Tuning a minibinder against a bacterial protein tyrosine phosphatase

The surface covered by this binder belongs to a bacterial protein tyrosine phosphatase. On one side, a loop bearing a cysteine, a serine and a histidine runs into a helix that presents a proline, a leucine and a lysine. On the other lies a stretch containing a tryptophan and an asparagine. The binder was a helical protein of 77 residues. All structures and outcomes here were computed, so any change in binding is a prediction and not a measurement.

Target sequence: MNKIKILFVCHGNICRSPMAEAVMKKIAEDAGKSDMFEISSAAVSSEAAGCSVHPLANKMLKKHGISSFSHIACQMSTDDYSHYDRILVMDESNMRRVMTMTGNDPSGKISMLNEIEIDDPWYTNDFETAYEQIESGCKALFDNLMKELELKDASEGI

Starting binder sequence: VKELVKELLKLLKKVDEKEVDYAFYEAVDDEEVREKFWKKHPEIKEKFDELKSKGYGLSQLAYLAVTPEEDVLKLFQ

Computed backbone of the complex, before any changes:
Amino acid sequence: MNKIKILFVCHGNICRSPMAEAVMKKIAEDAGKSDMFEISSAAVSSEAAGCSVHPLANKMLKKHGISSFSHIACQMSTDDYSHYDRILVMDESNMRRVMTMTGNDPSGKISMLNEIEIDDPWYTNDFETAYEQIESGCKALFDNLMKELELKDASEGI
Amino acid sequence: VKELVKELLKLLKKVDEKEVDYAFYEAVDDEEVREKFWKKHPEIKEKFDELKSKGYGLSQLAYLAVTPEEDVLKLFQ
Repeated sequence: MNKIKILFVCHGNICRSPMAEAVMKKIAEDAGKSDMFEISSAAVSSEAAGCSVHPLANKMLKKHGISSFSHIACQMSTDDYSHYDRILVMDESNMRRVMTMTGNDPSGKISMLNEIEIDDPWYTNDFETAYEQIESGCKALFDNLMKELELKDASEGI
Repeated sequence: VKELVKELLKLLKKVDEKEVDYAFYEAVDDEEVREKFWKKHPEIKEKFDELKSKGYGLSQLAYLAVTPEEDVLKLFQ
């Protein structure tokens, strides 16, 4: 069975998308499904490339039981678009940038992580709200992916 | 903004690392702790206020204060 490849994308890859990567990995691990997923994160901008995760993003992850996560910021490439099955963005600005970068998402694999835009805590200083919205989006994503696998297995079982 | 960040980093290095981590990481949401830090280190407060006038806030201050200098200088080029 092929791994489901998921890329979370935000502006700088030091706050929101690293938290989403960590949360989704934790959700998959808690469900005993880590081997089914390849999960990463990237930025639309090169501004923070090579930087570590924001300390307050890591503090928020630690508050929720994720204490061993590390990540180095990198910019999304055209190879990343080809490689990942699902690309999740945090806000409308991210969406516009990735649509431009990918030539309007010809494979139809880019979507918003949450119905509500997840504001950038780099500017809002509200890491808790961002975390809650990210967690909600990741739980919904995981549940939907599990339903898709169940339907696929049932179809193939016939 | 780069030169202000460099000056602020120099000032923060003169403060005990545990005091900085407490104010801007462990107790970052505690305004009383932050106000005590400002009273103790008015020169740091002055440089932070200059950064605030340029649109920065507590999230950037926390990053500056507790992130390795090489990452800070890379981001605020």

At the start, the binder's fifth helix lay across the target's His54, Pro55, Leu56 and Trp122. Its second helix met the target's Pro55 and Lys59, and its tail end reached Ala48, Cys51, Ser52 and Trp122. Each mutant was made from the best design up to that point, called the current lead, and compared with it. All replacements were in the binder.

The first mutant, p.Ser59Met, came out behind in the prediction. In the fifth helix, the binder's Ser59 had used its hydroxyl to hydrogen-bond with the target's His54 and the backbone of Pro121 and Trp122. Methionine reached the target's Leu56 and Phe127, but it lost those bonds and a backbone bond to Asn125. The added nonpolar contact apparently could not make up for the polar network.

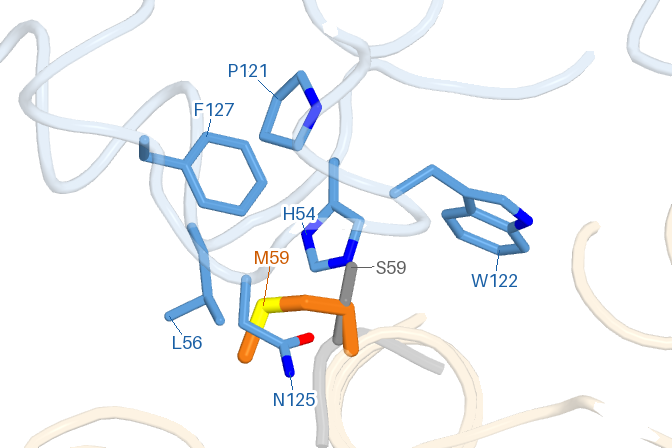
Binder replacement p.Ser59Met, with the old side chain in gray, the new one in orange, and target residues His54, Leu56, Pro121, Trp122, Asn125 and Phe127 in blue. These views use one predicted model apiece and draw its polar contacts as dashes; the discussion ignores those that don't recur across predictions.

With p.Leu75Ile, the design came out ahead in the prediction and became the current lead. Leucine, in the sixth helix, had rested against the target's Ala48 and Trp122. Isoleucine kept both and added Cys51. The two side chains are the same size but branch at different points, so the gain may reflect a better fit of shape to this nonpolar patch.

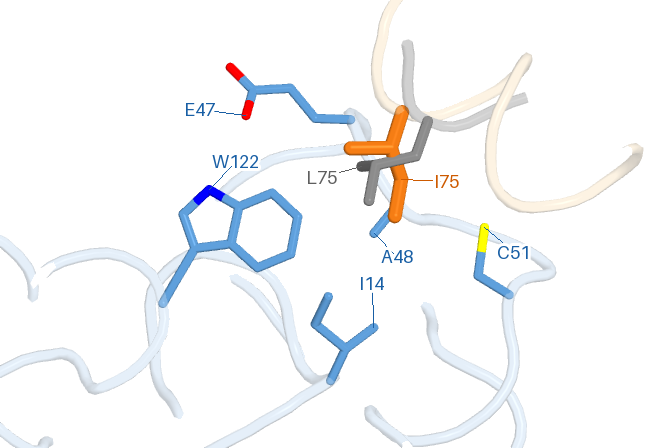
Position 75 with p.Leu75Ile, beside target residues Ile14, Glu47, Ala48, Cys51 and Trp122.

The prediction put p.Pro68Arg ahead, and this mutant took over as the current lead. Neither residue at this loop position held a lasting contact with the target, but the surroundings shifted. The binder's Tyr56 met the target's Tyr123, its Thr67 met Pro55, and its Tyr63 hydrogen-bonded to the backbone of Ser52. Meanwhile the binder's Asp71 let go of Cys51 and the Ser52 backbone, and Ile75 also left Cys51. Removing a rigid proline may have let the adjacent helix settle differently.

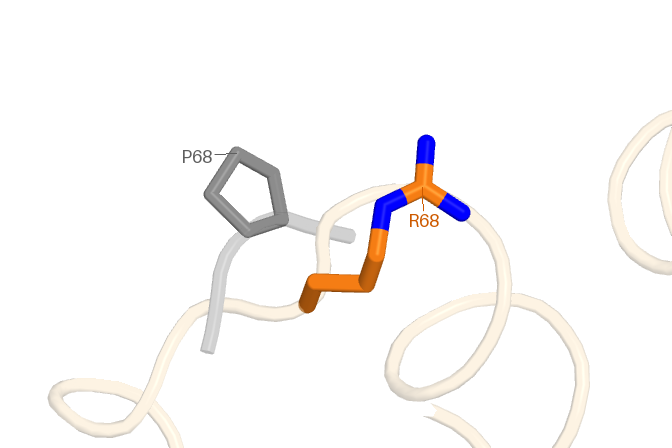
The binder around p.Pro68Arg, with no target residue near enough to be drawn.

Next, p.Glu26Gly came out about level in the prediction and was not kept. This second-helix position hydrogen-bonded to the target's Lys59 through its backbone, which glycine did too. Although glutamate near lysine suggests a salt bridge, the acidic side chain seemed to contribute little.

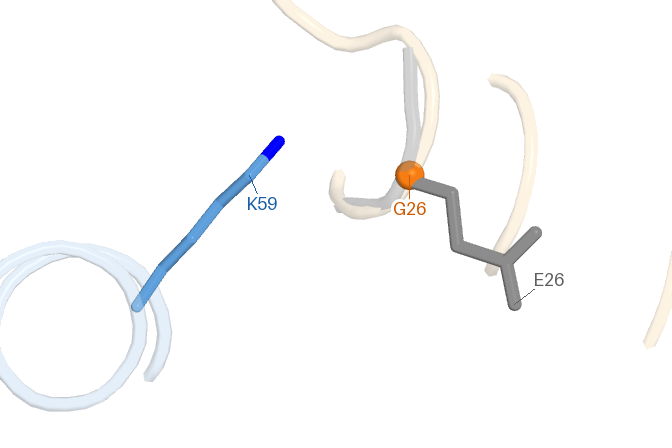
Binder replacement p.Glu26Gly next to the target's Lys59.

The mutant p.Phe24Leu fell behind in the prediction. Phenylalanine, also in the second helix, had only grazed the target's Leu56, and leucine made no lasting contact. The binder's Tyr25 picked up Leu56 as Val28 lost it, while Thr67 left Pro55 and Glu69 lost a hydrogen bond to Ser52. The ring may have helped to position the residues that did touch the target.

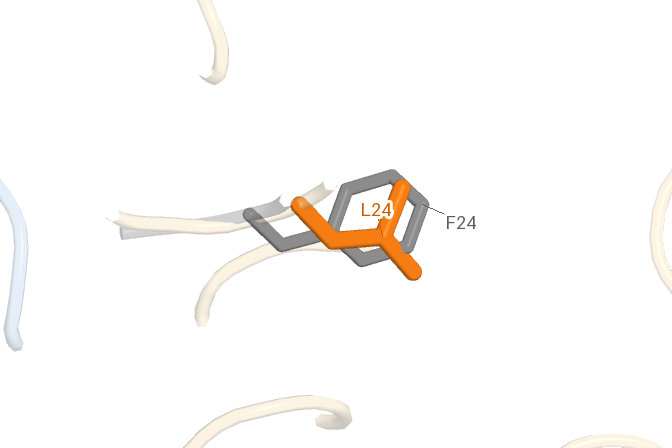
The site of p.Phe24Leu, where no target residue lies close enough to appear.

Combining p.Ala27Trp + p.Ser59Gly + p.Glu69Arg left the design behind in the prediction. Tryptophan in the second helix merely brushed the target's Lys59, and arginine in the loop gave up glutamate's bond to Ser52. Glycine kept the backbone bonds to His54 and Asn125 but lost everything the serine side chain had supplied. That loss is a plausible cause, though the replacements could not be judged separately.

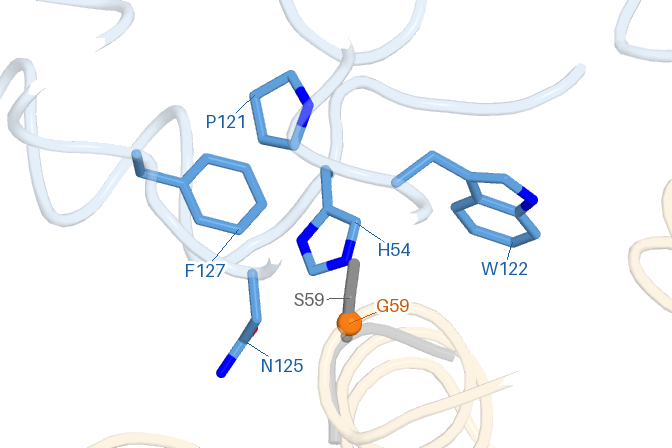
Binder replacement p.Ser59Gly among target residues His54, Pro121, Trp122, Asn125 and Phe127.

For p.Thr67Gly, the prediction was essentially a tie, and the current lead stayed. Threonine at the end of the fifth helix had leaned on the target's Pro55, which glycine hardly reached. The binder's Arg68 found Gly50 and Ser52 and its Leu58 bonded to Asn125, while contacts with Tyr123 and the backbones of Trp122 and Ser52 dropped away. These changes may have offset one another.

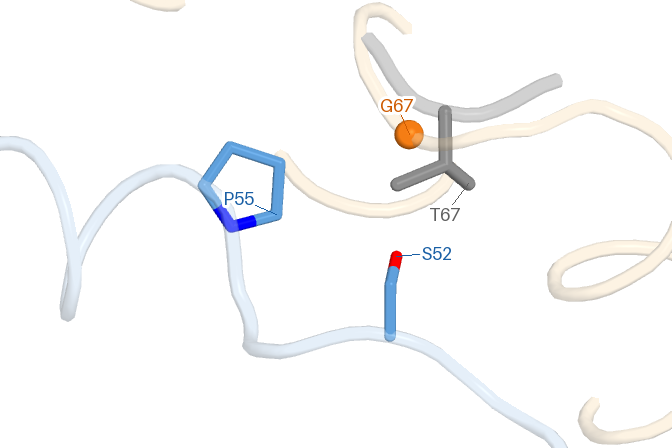
Position 67 with p.Thr67Gly, alongside the target's Ser52 and Pro55.

The replacement p.Tyr63Lys came out far behind in the prediction. From the middle of the fifth helix, tyrosine had contacted the target's His54, Pro55 and Trp122 and hydrogen-bonded to the Ser52 backbone. With lysine, the binder could not be placed reliably on the target, so its new contacts were unknown. A flexible, charged chain is probably a poor substitute for a flat ring nestled among other rings.

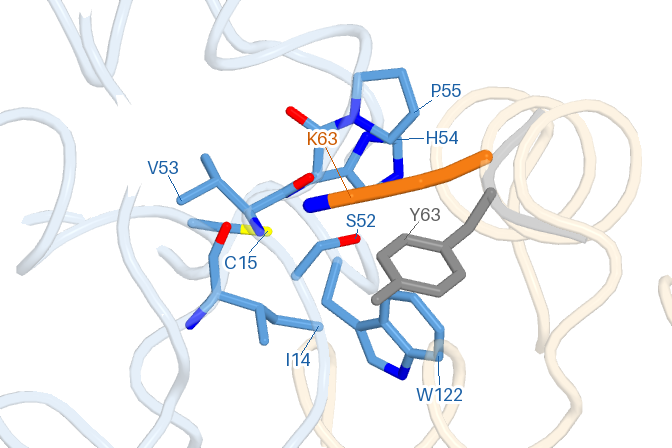
The p.Tyr63Lys mutant laid onto the earlier design's pose, with target residues including Ser52, His54, Pro55 and Trp122.

Another fifth-helix mutant, p.Val66Met, trailed the current lead in the prediction. Both side chains sat against the target's Pro55. The binder gained contacts with Ile14, Ala48 and Cys51 elsewhere, while its Glu69 lost the bond to Ser52. Compact valine may simply have fitted the proline better than a longer chain did.

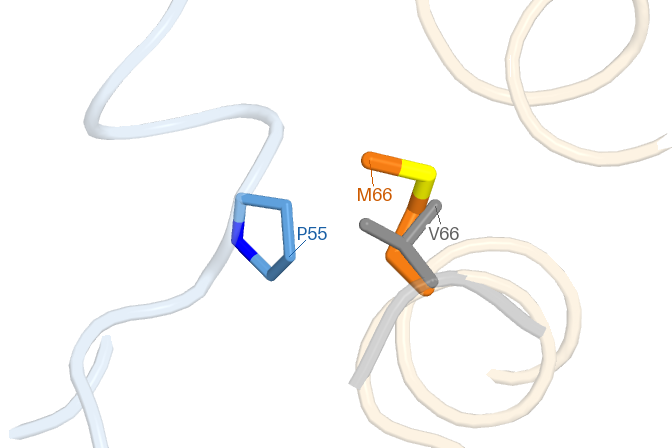
Binder replacement p.Val66Met against the target's Pro55.

Together, p.Tyr56Val + p.Gln60Lys + p.Thr67Ile landed far behind in the prediction. Valine in the loop before the fifth helix lost tyrosine's contact with the target's Tyr123. Lysine lay along Trp122 and Tyr123 but lacked glutamine's hydrogen bond to the Trp122 backbone, and isoleucine stayed on Pro55. The binder's Ser59 also lost its bond to that backbone, and Glu69 its bond to Ser52. Weaker polar anchoring may have mattered, but no single replacement could be blamed.

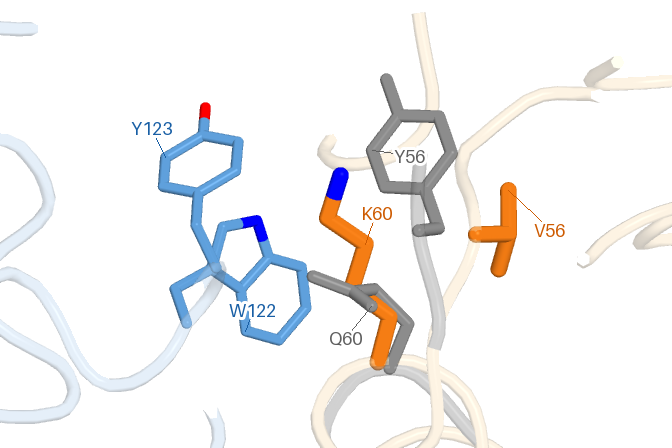
Binder replacements p.Gln60Lys and p.Tyr56Val near the target's Trp122 and Tyr123.

The combination p.Lys10Glu + p.Trp38Phe + p.Leu64Ile came out ahead in the prediction, and all three were carried forward in the current lead. These positions, in the first, third and fifth helices, had no persistent target contact before or after. Elsewhere, the binder's Tyr63 reached the target's Ile14 and its Ile75 regained Cys51. Both contacts had also appeared in mutants that fell behind, so they did not explain the gain, and its source remained unclear.

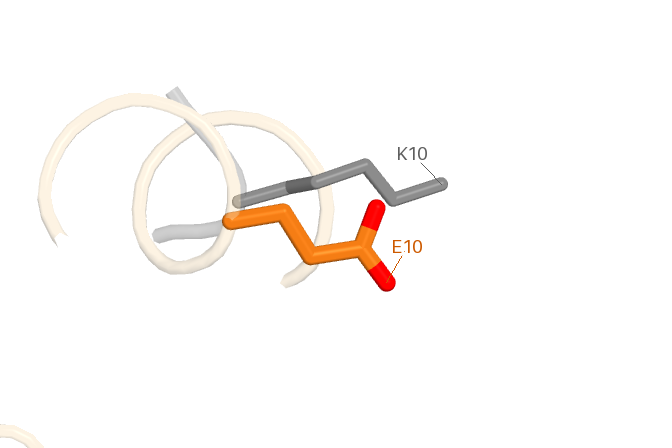
The binder around p.Lys10Glu, too far from the target for any of its residues to be drawn.

The prediction placed p.Tyr56His + p.Tyr63His + p.Val66Ile far behind. Histidine at 56 lost what was by then a faint touch on the target's Tyr123. Isoleucine at 66 stayed on Pro55, though the binder's Thr67 slipped off it. Histidine at 63 still met His54, Pro55 and Trp122, but missed Ile14 and the Ser52 backbone. This was consistent with a need for tyrosine's reach and hydroxyl, although the other replacements may have contributed.

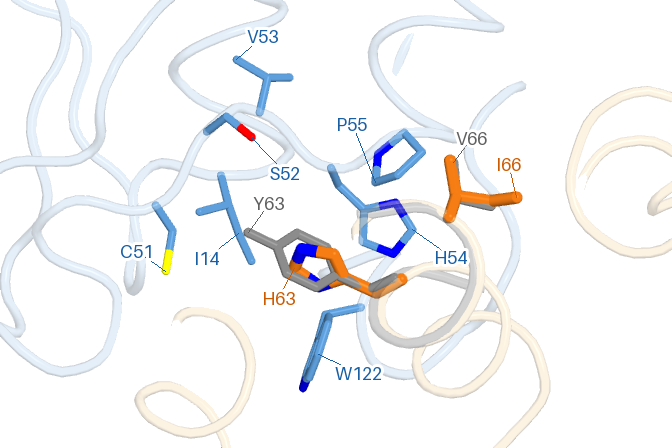
Binder replacements p.Tyr63His and p.Val66Ile, with target residues including Ile14, Ser52, His54, Pro55 and Trp122.

Near the binder's C-terminus, p.Phe76Ile came out behind in the prediction. Phenylalanine had rested on the target's Trp122, whereas isoleucine only skimmed it, and the binder's Tyr63 lost Ile14. A broad aromatic ring probably covered the tryptophan better than a short, branched chain could.

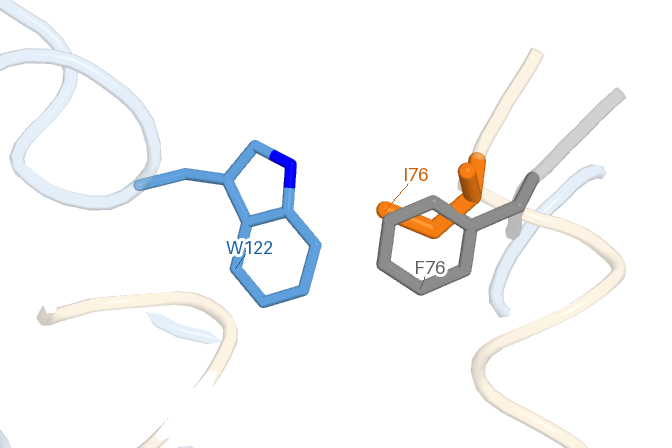
Position 76 with p.Phe76Ile, beside the target's Trp122.

Tried on the newer lead, p.Phe24Leu again finished behind in the prediction. The light touch on the target's Leu56 vanished as before, and this time the binder's Leu58 lost contact with Asn125. The same outcome on two backgrounds strengthened the case for a supporting role for the phenylalanine.

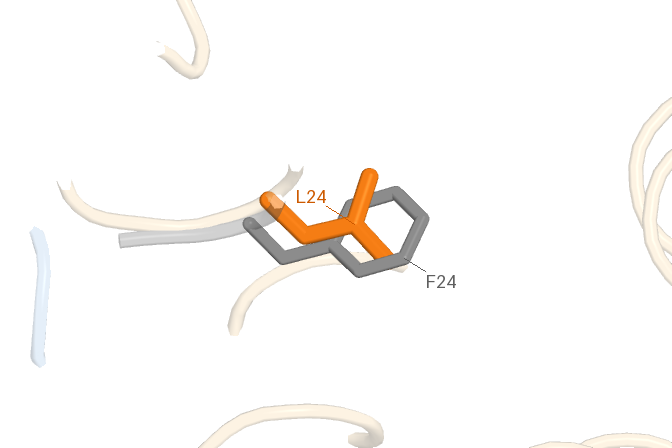
Binder replacement p.Phe24Leu, with no target residue within drawing range.

The mutant p.Val66Tyr also came out behind in the prediction. Tyrosine kept valine's contact with the target's Pro55, but the neighboring binder residue Thr67 lost its own. As with methionine, a larger side chain found no new partner, suggesting that this spot suited a compact residue.

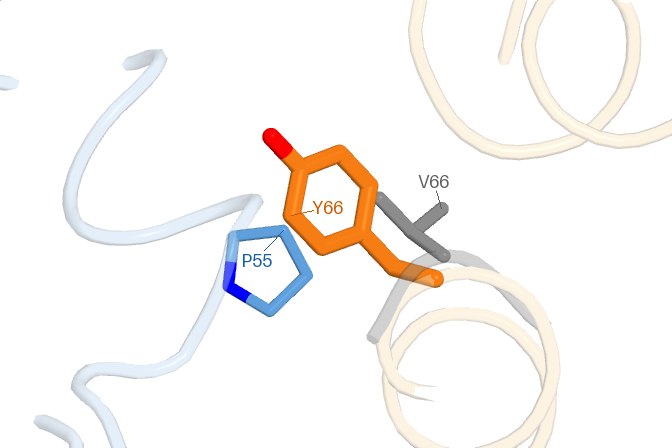
Position 66 with p.Val66Tyr, next to the target's Pro55.

With p.Gln60Met, the design dropped behind the current lead in the prediction. Methionine still lay against the target's Trp122, but without an amide it could not make glutamine's hydrogen bond to the backbone. The binder's Ser59 lost its bond there too. Lysine had shown the same losses, so contact with the tryptophan alone seemed insufficient at this position.

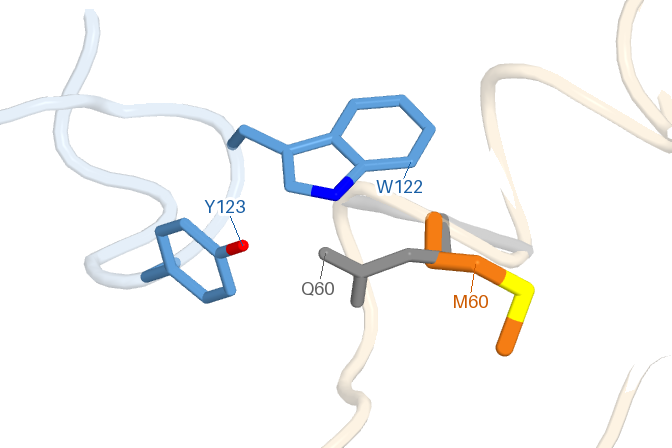
Binder replacement p.Gln60Met beside the target's Trp122 and Tyr123.

The prediction left p.Val28Ala roughly even with the current lead, and it was not adopted. From the loop after the second helix, alanine still touched the target's Leu56, although the binder's Leu58 left Asn125. A methyl group appeared to be enough here.

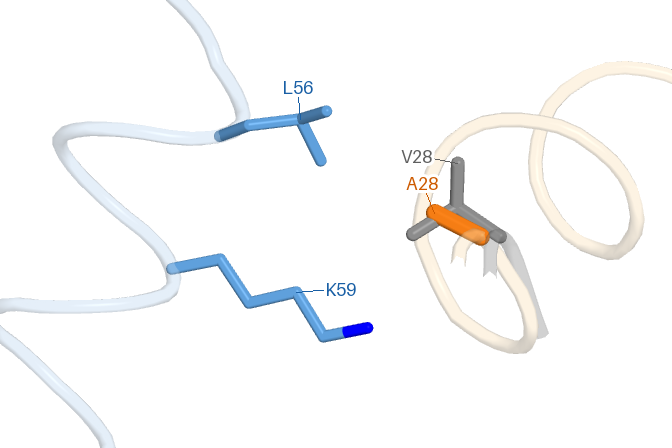
Position 28 with p.Val28Ala, near the target's Leu56 and Lys59.

The best design overall carried p.Lys10Glu + p.Trp38Phe + p.Leu64Ile + p.Pro68Arg + p.Leu75Ile. It came out far ahead of the starting binder in the prediction, with a confidently modelled interface.

Final binder sequence: VKELVKELLELLKKVDEKEVDYAFYEAVDDEEVREKFFKKHPEIKEKFDELKSKGYGLSQLAYIAVTREEDVLKIFQ

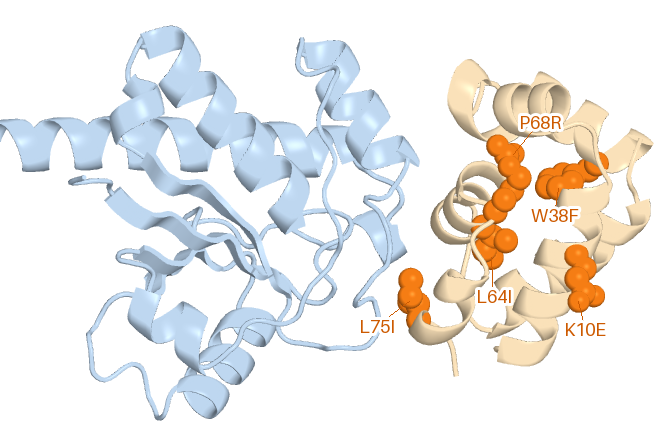
The whole final complex, with the target in pale blue, the binder in pale orange, and side chains that differ from the start as orange spheres.

For this target, the predictions favored a binder anchored by its fifth helix between His54, Pro55 and Trp122. They favored serine at binder position 59 and glutamine at 60, polar side chains that bonded to the target's backbone at Pro121 and Trp122. At 63 they favored tyrosine, with its ring among the target's rings and its hydroxyl able to reach Ser52. Nonpolar contacts completed the fit: compact valine at 66 on Pro55, isoleucine at 75 by Ala48, Cys51 and Trp122, and phenylalanine at 76 on Trp122.

Away from those anchors, the predictions preferred phenylalanine to leucine at 24 and arginine to proline at 68, and they tolerated smaller residues at 26, 28 and 67. They argued against trading the hydrogen bonds at 59 or 60 for nonpolar bulk, enlarging 66, giving up the ring at 76 and, most strongly, putting lysine in place of the binder's Tyr63.